Interviewer: The target is a DUF5004 domain-containing protein from Treponema: MKKGIKLAALAALVWAVLSCGQGVTAGGNVVPSSNEDEAVFTGNGILYYLPDFNTRGSEHETFKYAQQAVADGKAEYKNGMYISTEYAVKDVSFTFRKDGTYSLKGTGINQNTNTVINAVYTGTYSISNKQLVCVTQYNGGVSEDVYLISNEEEKLVLKSIDTPKQRSASGIRPIYSLTQSGGLLTVFSK

The starting binder is a nanobody, numbered sequentially along its chain: QVQLVETGGGSVQAGDSLTLSCAASERISGLYTVGWYRQVPGKEREPVAALNVSDGSTNYADSVEGRFTISRDNAKNTMYLRMSSLKPEDTAVYYCAAEAEPRPFVLYDYWGQGTQVTVSS

Backbone model:
Amino acid sequence: MKKGIKLAALAALVWAVLSCGQGVTAGGNVVPSSNEDEAVFTGNGILYYLPDFNTRGSEHETFKYAQQAVADGKAEYKNGMYISTEYAVKDVSFTFRKDGTYSLKGTGINQNTNTVINAVYTGTYSISNKQLVCVTQYNGGVSEDVYLISNEEEKLVLKSIDTPKQRSASGIRPIYSLTQSGGLLTVFSK
Amino acid sequence: QVQLVETGGGSVQAGDSLTLSCAASERISGLYTVGWYRQVPGKEREPVAALNVSDGSTNYADSVEGRFTISRDNAKNTMYLRMSSLKPEDTAVYYCAAEAEPRPFVLYDYWGQGTQVTVSS
């Protein structure tokens, strides 16, 4: 029970898990079918490689890290991006609420070992200039994730990007392809 | 980019102690998690020890708990793995690793190039 933070917590070195409540309020009529207070988007995610950290945003970006992954059979170059073939995110549920909070659920999968991590992230969000900003709560602090918002063939596409505010040189980021499967809250303008 | 450089590896006999060091190019106080992994040739890299920088909590693999201690010295920008009561089964290349900030579903961290530890019977 308390030992659940042993080596499994070390595996969380690459995965953040923050559990939060269901959001059901006592007082009668609030149920998951309340459409006006939330929007629920579901789908899957792939992971793509950012350029090497010290060259990001320059005219001459390099991709030594991603190219090594291709050489190792763990990535492929497709449509102008390096895409991981080793990792993916399945069963994504991204929920946005009228009060400015979000929840993000999903299953991270290593497709070579079939190792899975189910994760829930929560926090606050804002949208401006075609960017979604999520402030994610975790043990000991918060982090900021920025997504470029686009629409492709009736799907919402959220591409996690590196920004000057980010301090991590981690070189792999998700792209979610989602459809609205619940709620009536309008979050993303068309 | 965070650069990590391990030192302190070597050959020792069973029962000996050894301390590994990992120098980081950025302040360790600005990282989220730091840790040590090890790899035996032909096997996957496995976790050994981790330290959450924000709350100081530590976690260890069952095989090393009670024998190994992860620590840090923020002034020297260095983290350590103190290994005692070493066994031949601890023979591996040891890597330090770090994550500067958690990201949803990010599976990658910074890694050093590794240092060999060999424990003879």

Designer: All structures and binding effects here are computed, with nothing measured.

Interviewer: What is the expected affinity change for the first candidate, P102G?

Designer: A decrease. Neither version settles into a reliable pose, so contacts cannot explain it. Glycine in place of proline may make the binder's CDR3 loop too flexible.

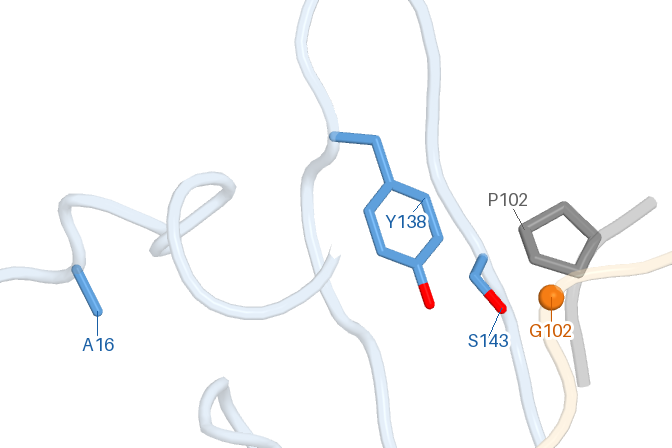
P102G near target Ala16, Tyr138 and Ser143, with the old side chain gray, the new one orange and target residues blue. Here and below, any dashes link polar atoms that lie close in one sampled model; a bond that most other predictions lack is treated as absent in the text.

Interviewer: Should D109R bind worse than the baseline?

Designer: Yes, worse by prediction, so the starting design stays. This replacement reverses a charge in CDR3, but again there is no dependable pose to interpret.

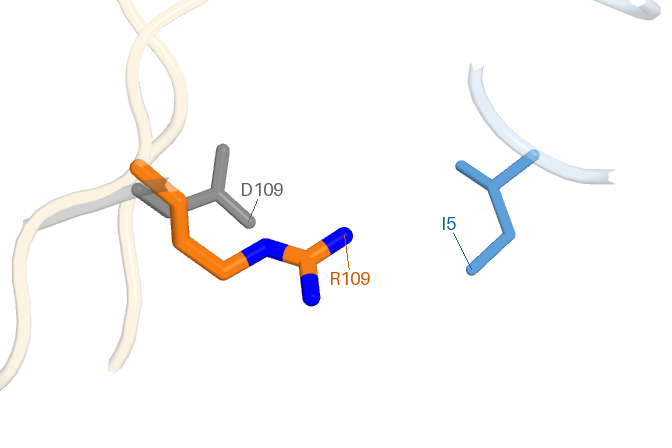
D109R near target Ile5, with the old binder laid onto the new pose.

Interviewer: Does N52L with E99L bind more tightly?

Designer: Yes, it is predicted to, and it becomes the baseline. A credible pose emerges, although neither leucine, in CDR2 or CDR3, touches the target consistently. Trading polar side chains for hydrophobic ones may help indirectly, but their contributions cannot be separated.

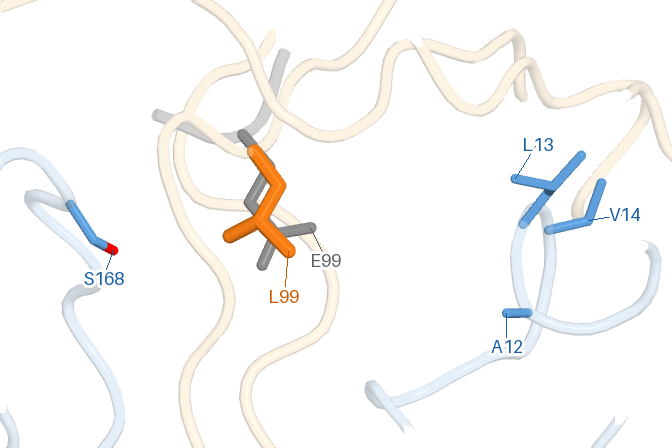
E99L near target Ala12, Leu13, Val14 and Ser168.

Interviewer: What change is expected from P104I with F105V?

Designer: A large decrease in affinity. In the baseline's CDR3, Pro104 rests against target Leu104, Tyr121 and Asp145. Phe105 lies against target Val89, Gly106, Gly108, Tyr121 and Tyr176, its backbone hydrogen bonding to Tyr121. The candidate has no reliable pose, perhaps because it gives up both a rigid proline and a broad aromatic ring.

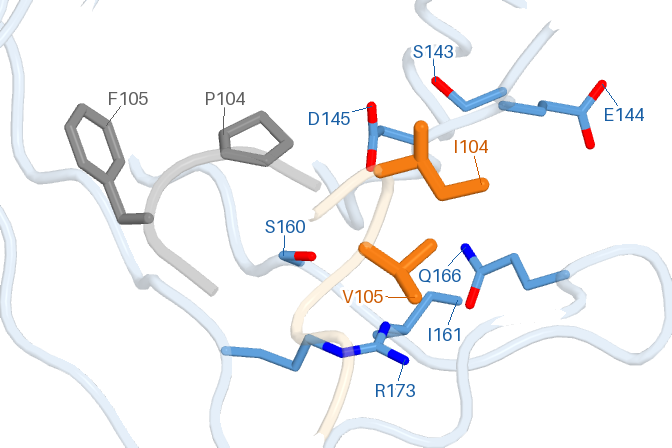
P104I and F105V laid onto the earlier pose, near target Glu144, Asp145 and Arg173.

Interviewer: Should A100V with E101T bind worse?

Designer: Yes, the prediction is worse. In CDR3, Ala100 touches target Arg167 and hydrogen bonds to it through its backbone, whereas valine makes no lasting contact. Glu101 lies against target Tyr138, Ser143, Gln166 and Arg167 and bonds to the backbone of Arg167 and Ser168. The shorter threonine only grazes Ser143 and Gln166. The pose shifts, and although binder Leu107 gains target Val14, binder Gly30, Pro102 and Pro104 lose contacts.

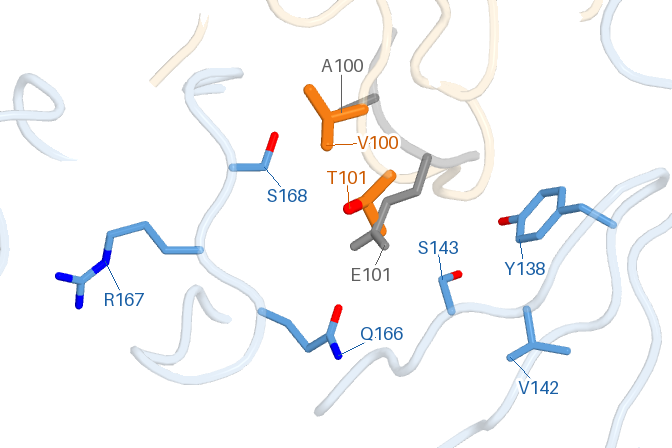
A100V and E101T near target Ser143, Gln166, Arg167 and Ser168.

Interviewer: Does E101Q alone bind more tightly?

Designer: No, predicted binding is weaker. Glutamine keeps only the contact with target Ser143, and as the pose shifts, binder Ala100, Arg103 and Asp109 also lose interactions. Since glutamine is about the size of glutamate, the carboxylate probably matters, being a strong acceptor for backbone NH groups.

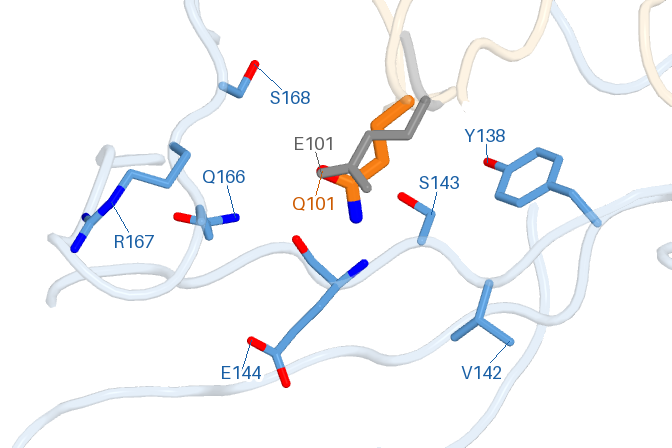
E101Q near target Ser143, Gln166, Arg167 and Ser168.

Interviewer: What is the expected affinity change for D109G?

Designer: A decrease. Binder Asp109 sits along target Ser168, Ala169 and Ser170, hydrogen bonding to Ser168 and the Ser170 backbone. Glycine holds none of this, and binder Gly30 and Ala100 lose their bonds to target Arg167 in the shifted pose. With arginine also faring worse earlier, this position seems to favor a short hydrogen bond acceptor.

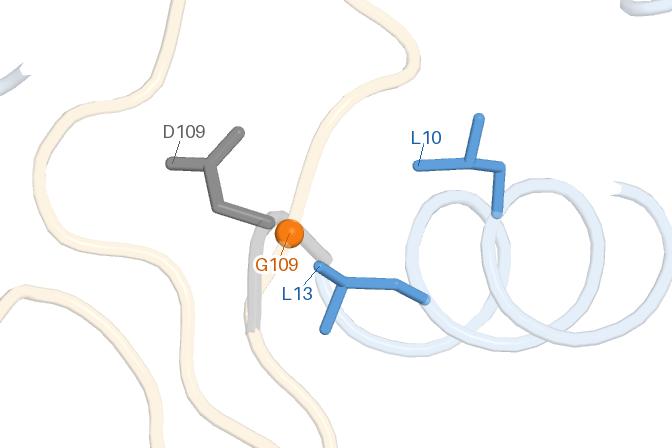
D109G near target Leu10 and Leu13, with the old binder laid onto the new pose.

Interviewer: Should P102R bind worse than the baseline?

Designer: Yes, far worse in the prediction. Binder Pro102 nestles against target Tyr138 and Ser143, with a backbone hydrogen bond to Ser143. With arginine, no convincing pose remains. Both glycine and arginine do worse here, which suggests that proline's compact ring and constrained backbone suit the site.

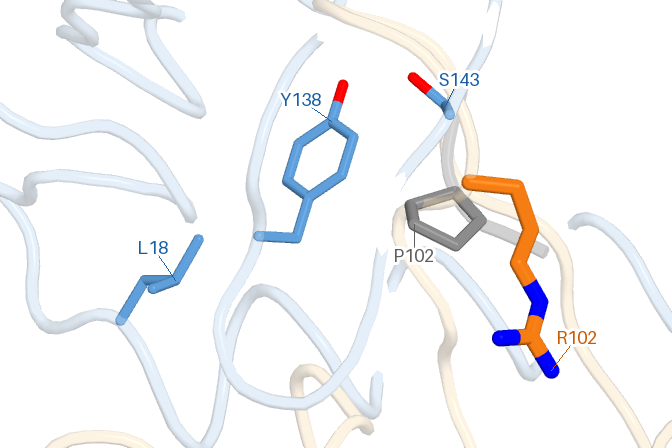
P102R near target Leu18, Tyr138 and Ser143.

Interviewer: Does E26P with P104D bind more tightly?

Designer: No, weaker binding is expected, in a different pose. Glu26 in CDR1 forms a salt bridge with target Arg167, which proline cannot make. Binder Asp104 trades the old proline's packing for contact with target Pro174 and puts a negative charge near target Asp145. Either the lost attraction or the new repulsion could be responsible.

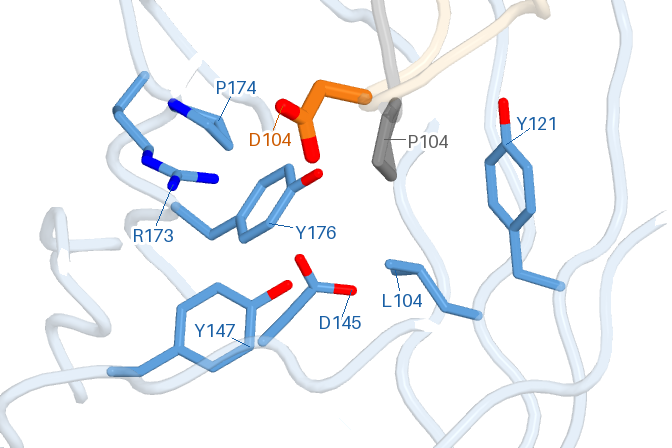
P104D near target Leu104, Tyr121, Asp145 and Pro174.

Interviewer: What change is expected from L52Y with P104V?

Designer: A large fall in affinity, with no trustworthy pose. Binder Leu52 has no regular contact to lose, while Pro104 has its seat against target Leu104, Tyr121 and Asp145. Every candidate replacing this proline fares worse, so I suspect it matters, though each carries another replacement too.

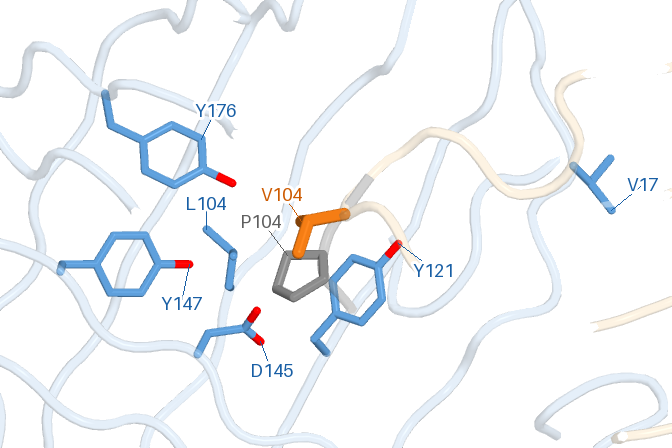
P104V near target Leu104, Tyr121 and Asp145.

Interviewer: Should S54E with Y110I bind worse?

Designer: Yes, much worse as modelled. Ser54 in CDR2 touches target Asn139. Tyr110 in CDR3 rests on target Ala169 and hydrogen bonds to the backbone of Arg167 and Ala169. The candidate loses any reliable pose. Isoleucine's side chain cannot hydrogen bond, a plausible cause, but the added charge at binder position 54 may contribute.

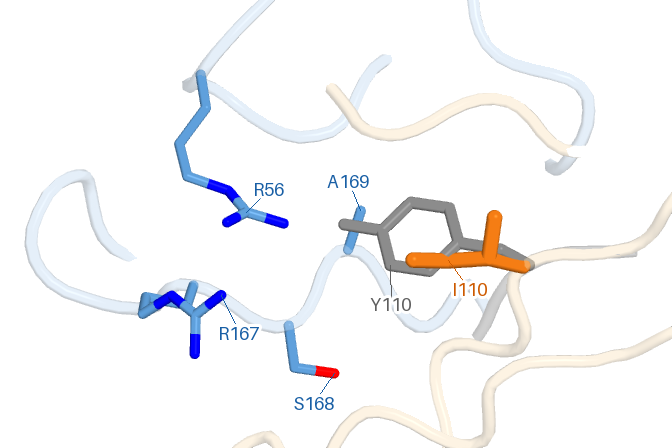
Y110I laid onto the earlier pose, near target Arg167, Ser168 and Ala169.

Interviewer: Does V106T bind more tightly?

Designer: Yes, it is predicted to, and it becomes the baseline. Val106 in CDR3 simply leans on target Ser170. Threonine has a similar shape but adds a hydroxyl, which bonds to the backbone of target Ile172. The pose shifts, bringing binder Leu107 against Ile172 too. These gains apparently outweigh the loss of backbone bonds from binder Ala100 and Pro102 and of Glu101's contact with target Tyr138.

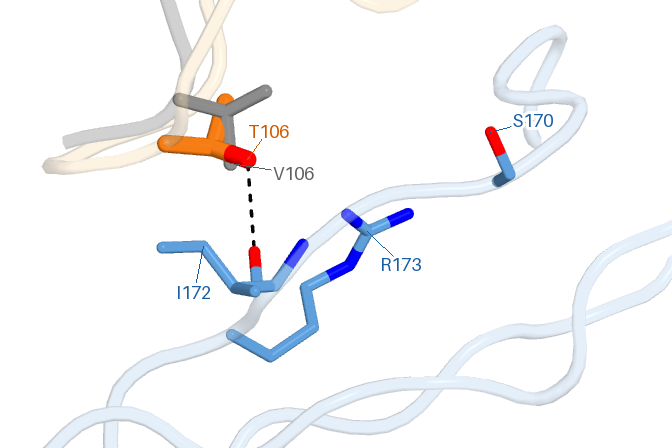
V106T near target Ser170, Ile172 and Arg173.

Interviewer: What is the expected affinity change for T58W?

Designer: A large decrease, and the pose becomes unreliable. Thr58 in CDR2 has no consistent contact with the target, so lost contacts do not explain it. The bulky tryptophan might disturb the binder's own structure.

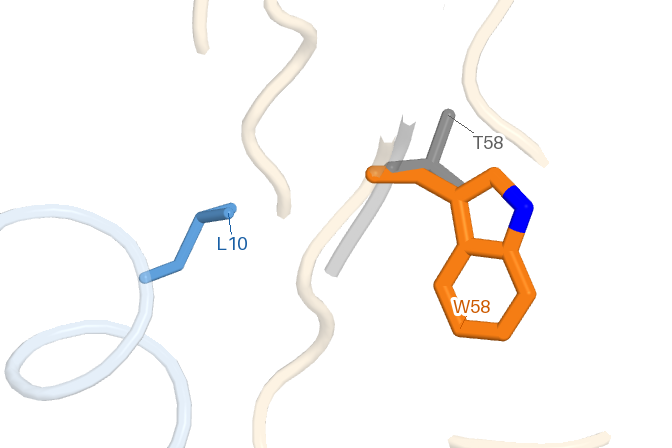
T58W laid onto the earlier pose, near target Leu10.

Interviewer: Should R103Y with T106V bind worse?

Designer: Yes, far worse by prediction, with no dependable pose. Arg103 in CDR3 forms a salt bridge with target Asp145, bonds to the Glu144 backbone and lies against Gln166 and Arg173, despite the latter's like charge. Returning to Val106 removes the hydroxyl that bonds to target Ile172. However, the previous baseline holds a pose with Val106, which points to losing Arg103 as the reason this one collapses.

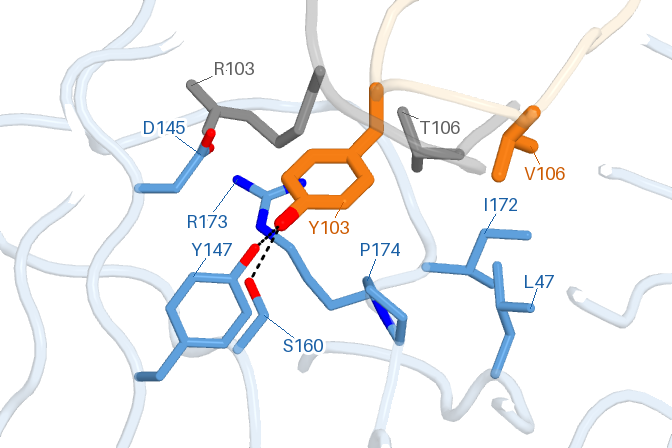
R103Y and T106V near target Asp145, Ile172 and Arg173.

Interviewer: Does T33S bind more tightly?

Designer: Yes, tighter binding is predicted, and this is the new baseline. Thr33 in CDR1 presses against target Val14, while serine only brushes it. The pose shifts, and target Trp15 gains contact with binder Pro47, Ala50 and Asn59. Removing a methyl group may let this hydrophobic stretch of the target settle more fully onto the binder.

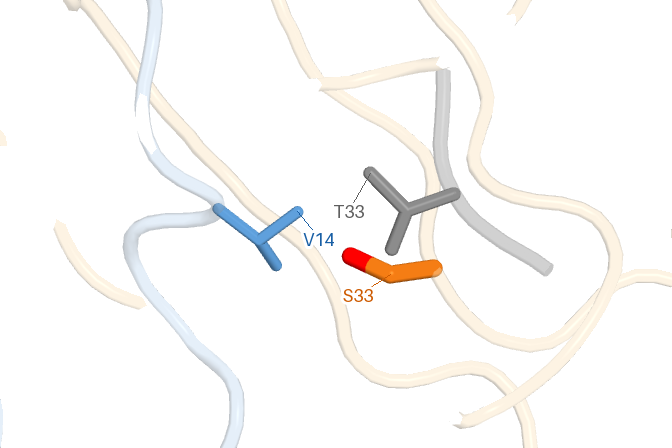
T33S beside target Val14.

Interviewer: What change is expected from L99G with L107F?

Designer: A large decrease in affinity. By now binder Leu99 touches target Val14, and binder Leu107 fits among target Leu10, Ala12, Leu13, Tyr87 and Ile172. No credible pose survives the pair. Glycine removes a hydrophobic side chain and phenylalanine may crowd its site, but the effects cannot be told apart.

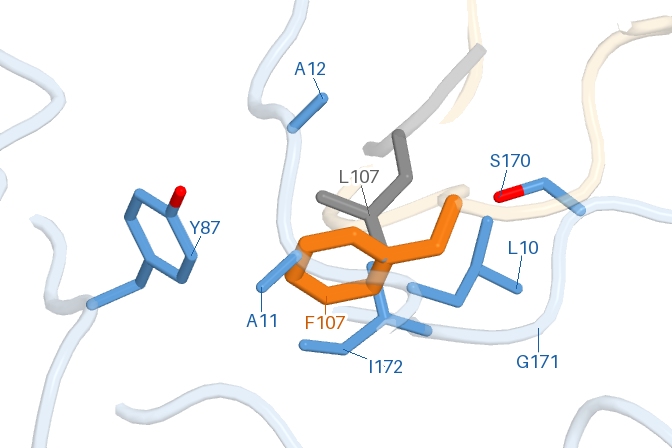
L107F laid onto the earlier pose, near target Leu10, Ala12, Tyr87 and Ile172.

Interviewer: Should V34M with S54G bind worse?

Designer: No, it should bind better in the prediction, and both replacements are kept. Position 34 in CDR1 makes no sustained target contact as valine or methionine, and binder Gly54 touches target Asn139 more lightly than serine does. The contacts do not explain the gain, which might come from internal packing or loop flexibility.

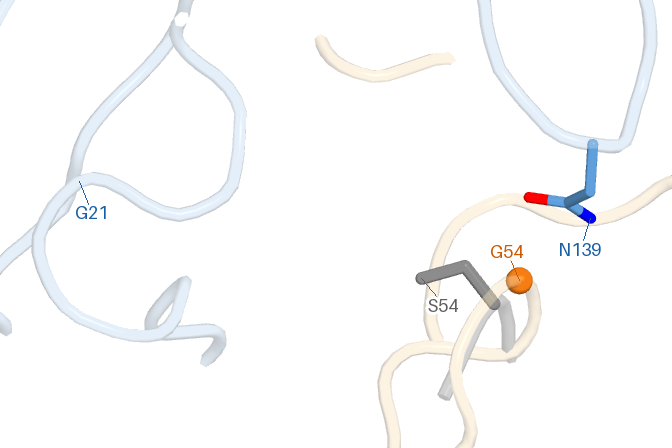
S54G near target Gly21 and Asn139.

Interviewer: Which design is best overall?

Designer: That last candidate, carrying T33S, V34M, N52L, S54G, E99L and V106T. It is predicted to bind far better than the start, with moderate confidence in its interface.

Its sequence is: QVQLVETGGGSVQAGDSLTLSCAASERISGLYSMGWYRQVPGKEREPVAALLVGDGSTNYADSVEGRFTISRDNAKNTMYLRMSSLKPEDTAVYYCAALAEPRPFTLYDYWGQGTQVTVSS

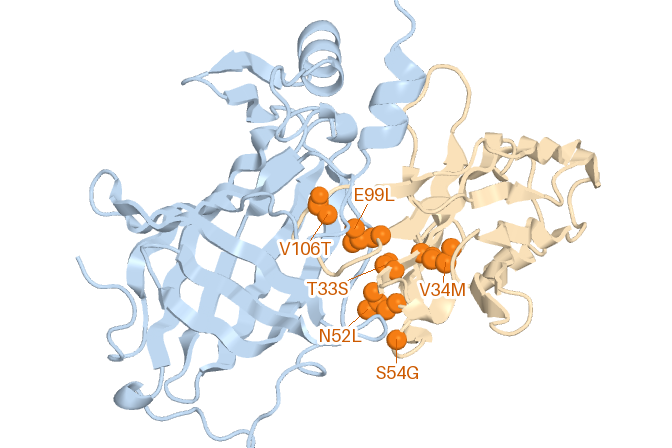
The final complex, with the target pale blue, the binder pale orange and side chains that differ from the start as orange spheres.

Interviewer: What does this target want from a binder?

Designer: The predictions favor an interface carried mainly by CDR3. Proline suits binder position 102, against target Tyr138 and Ser143, and probably 104, against Tyr121. Beside them, a positive Arg103 pairs with target Asp145, and an aromatic Phe105 covers target Val89 and Tyr176.

Along the target loop from Arg167 to Ser170, they favor hydrogen bonding side chains: acidic Glu101 and Asp109, the hydroxyls of Thr106 and Tyr110, and Glu26 for a salt bridge to Arg167.

The target's hydrophobic stretch from Ala12 to Leu18 meets binder leucines at 52, 99 and 107, with a small Ser33 apparently leaving room for it. The support is firmest at 33, 101, 102, 103, 106 and 109, where the replacements can be isolated.

The predictions argue against removing the CDR3 charges or prolines, against an acid facing target Asp145, and against a bulky residue at binder position 58, even though that position makes no lasting contact with the target.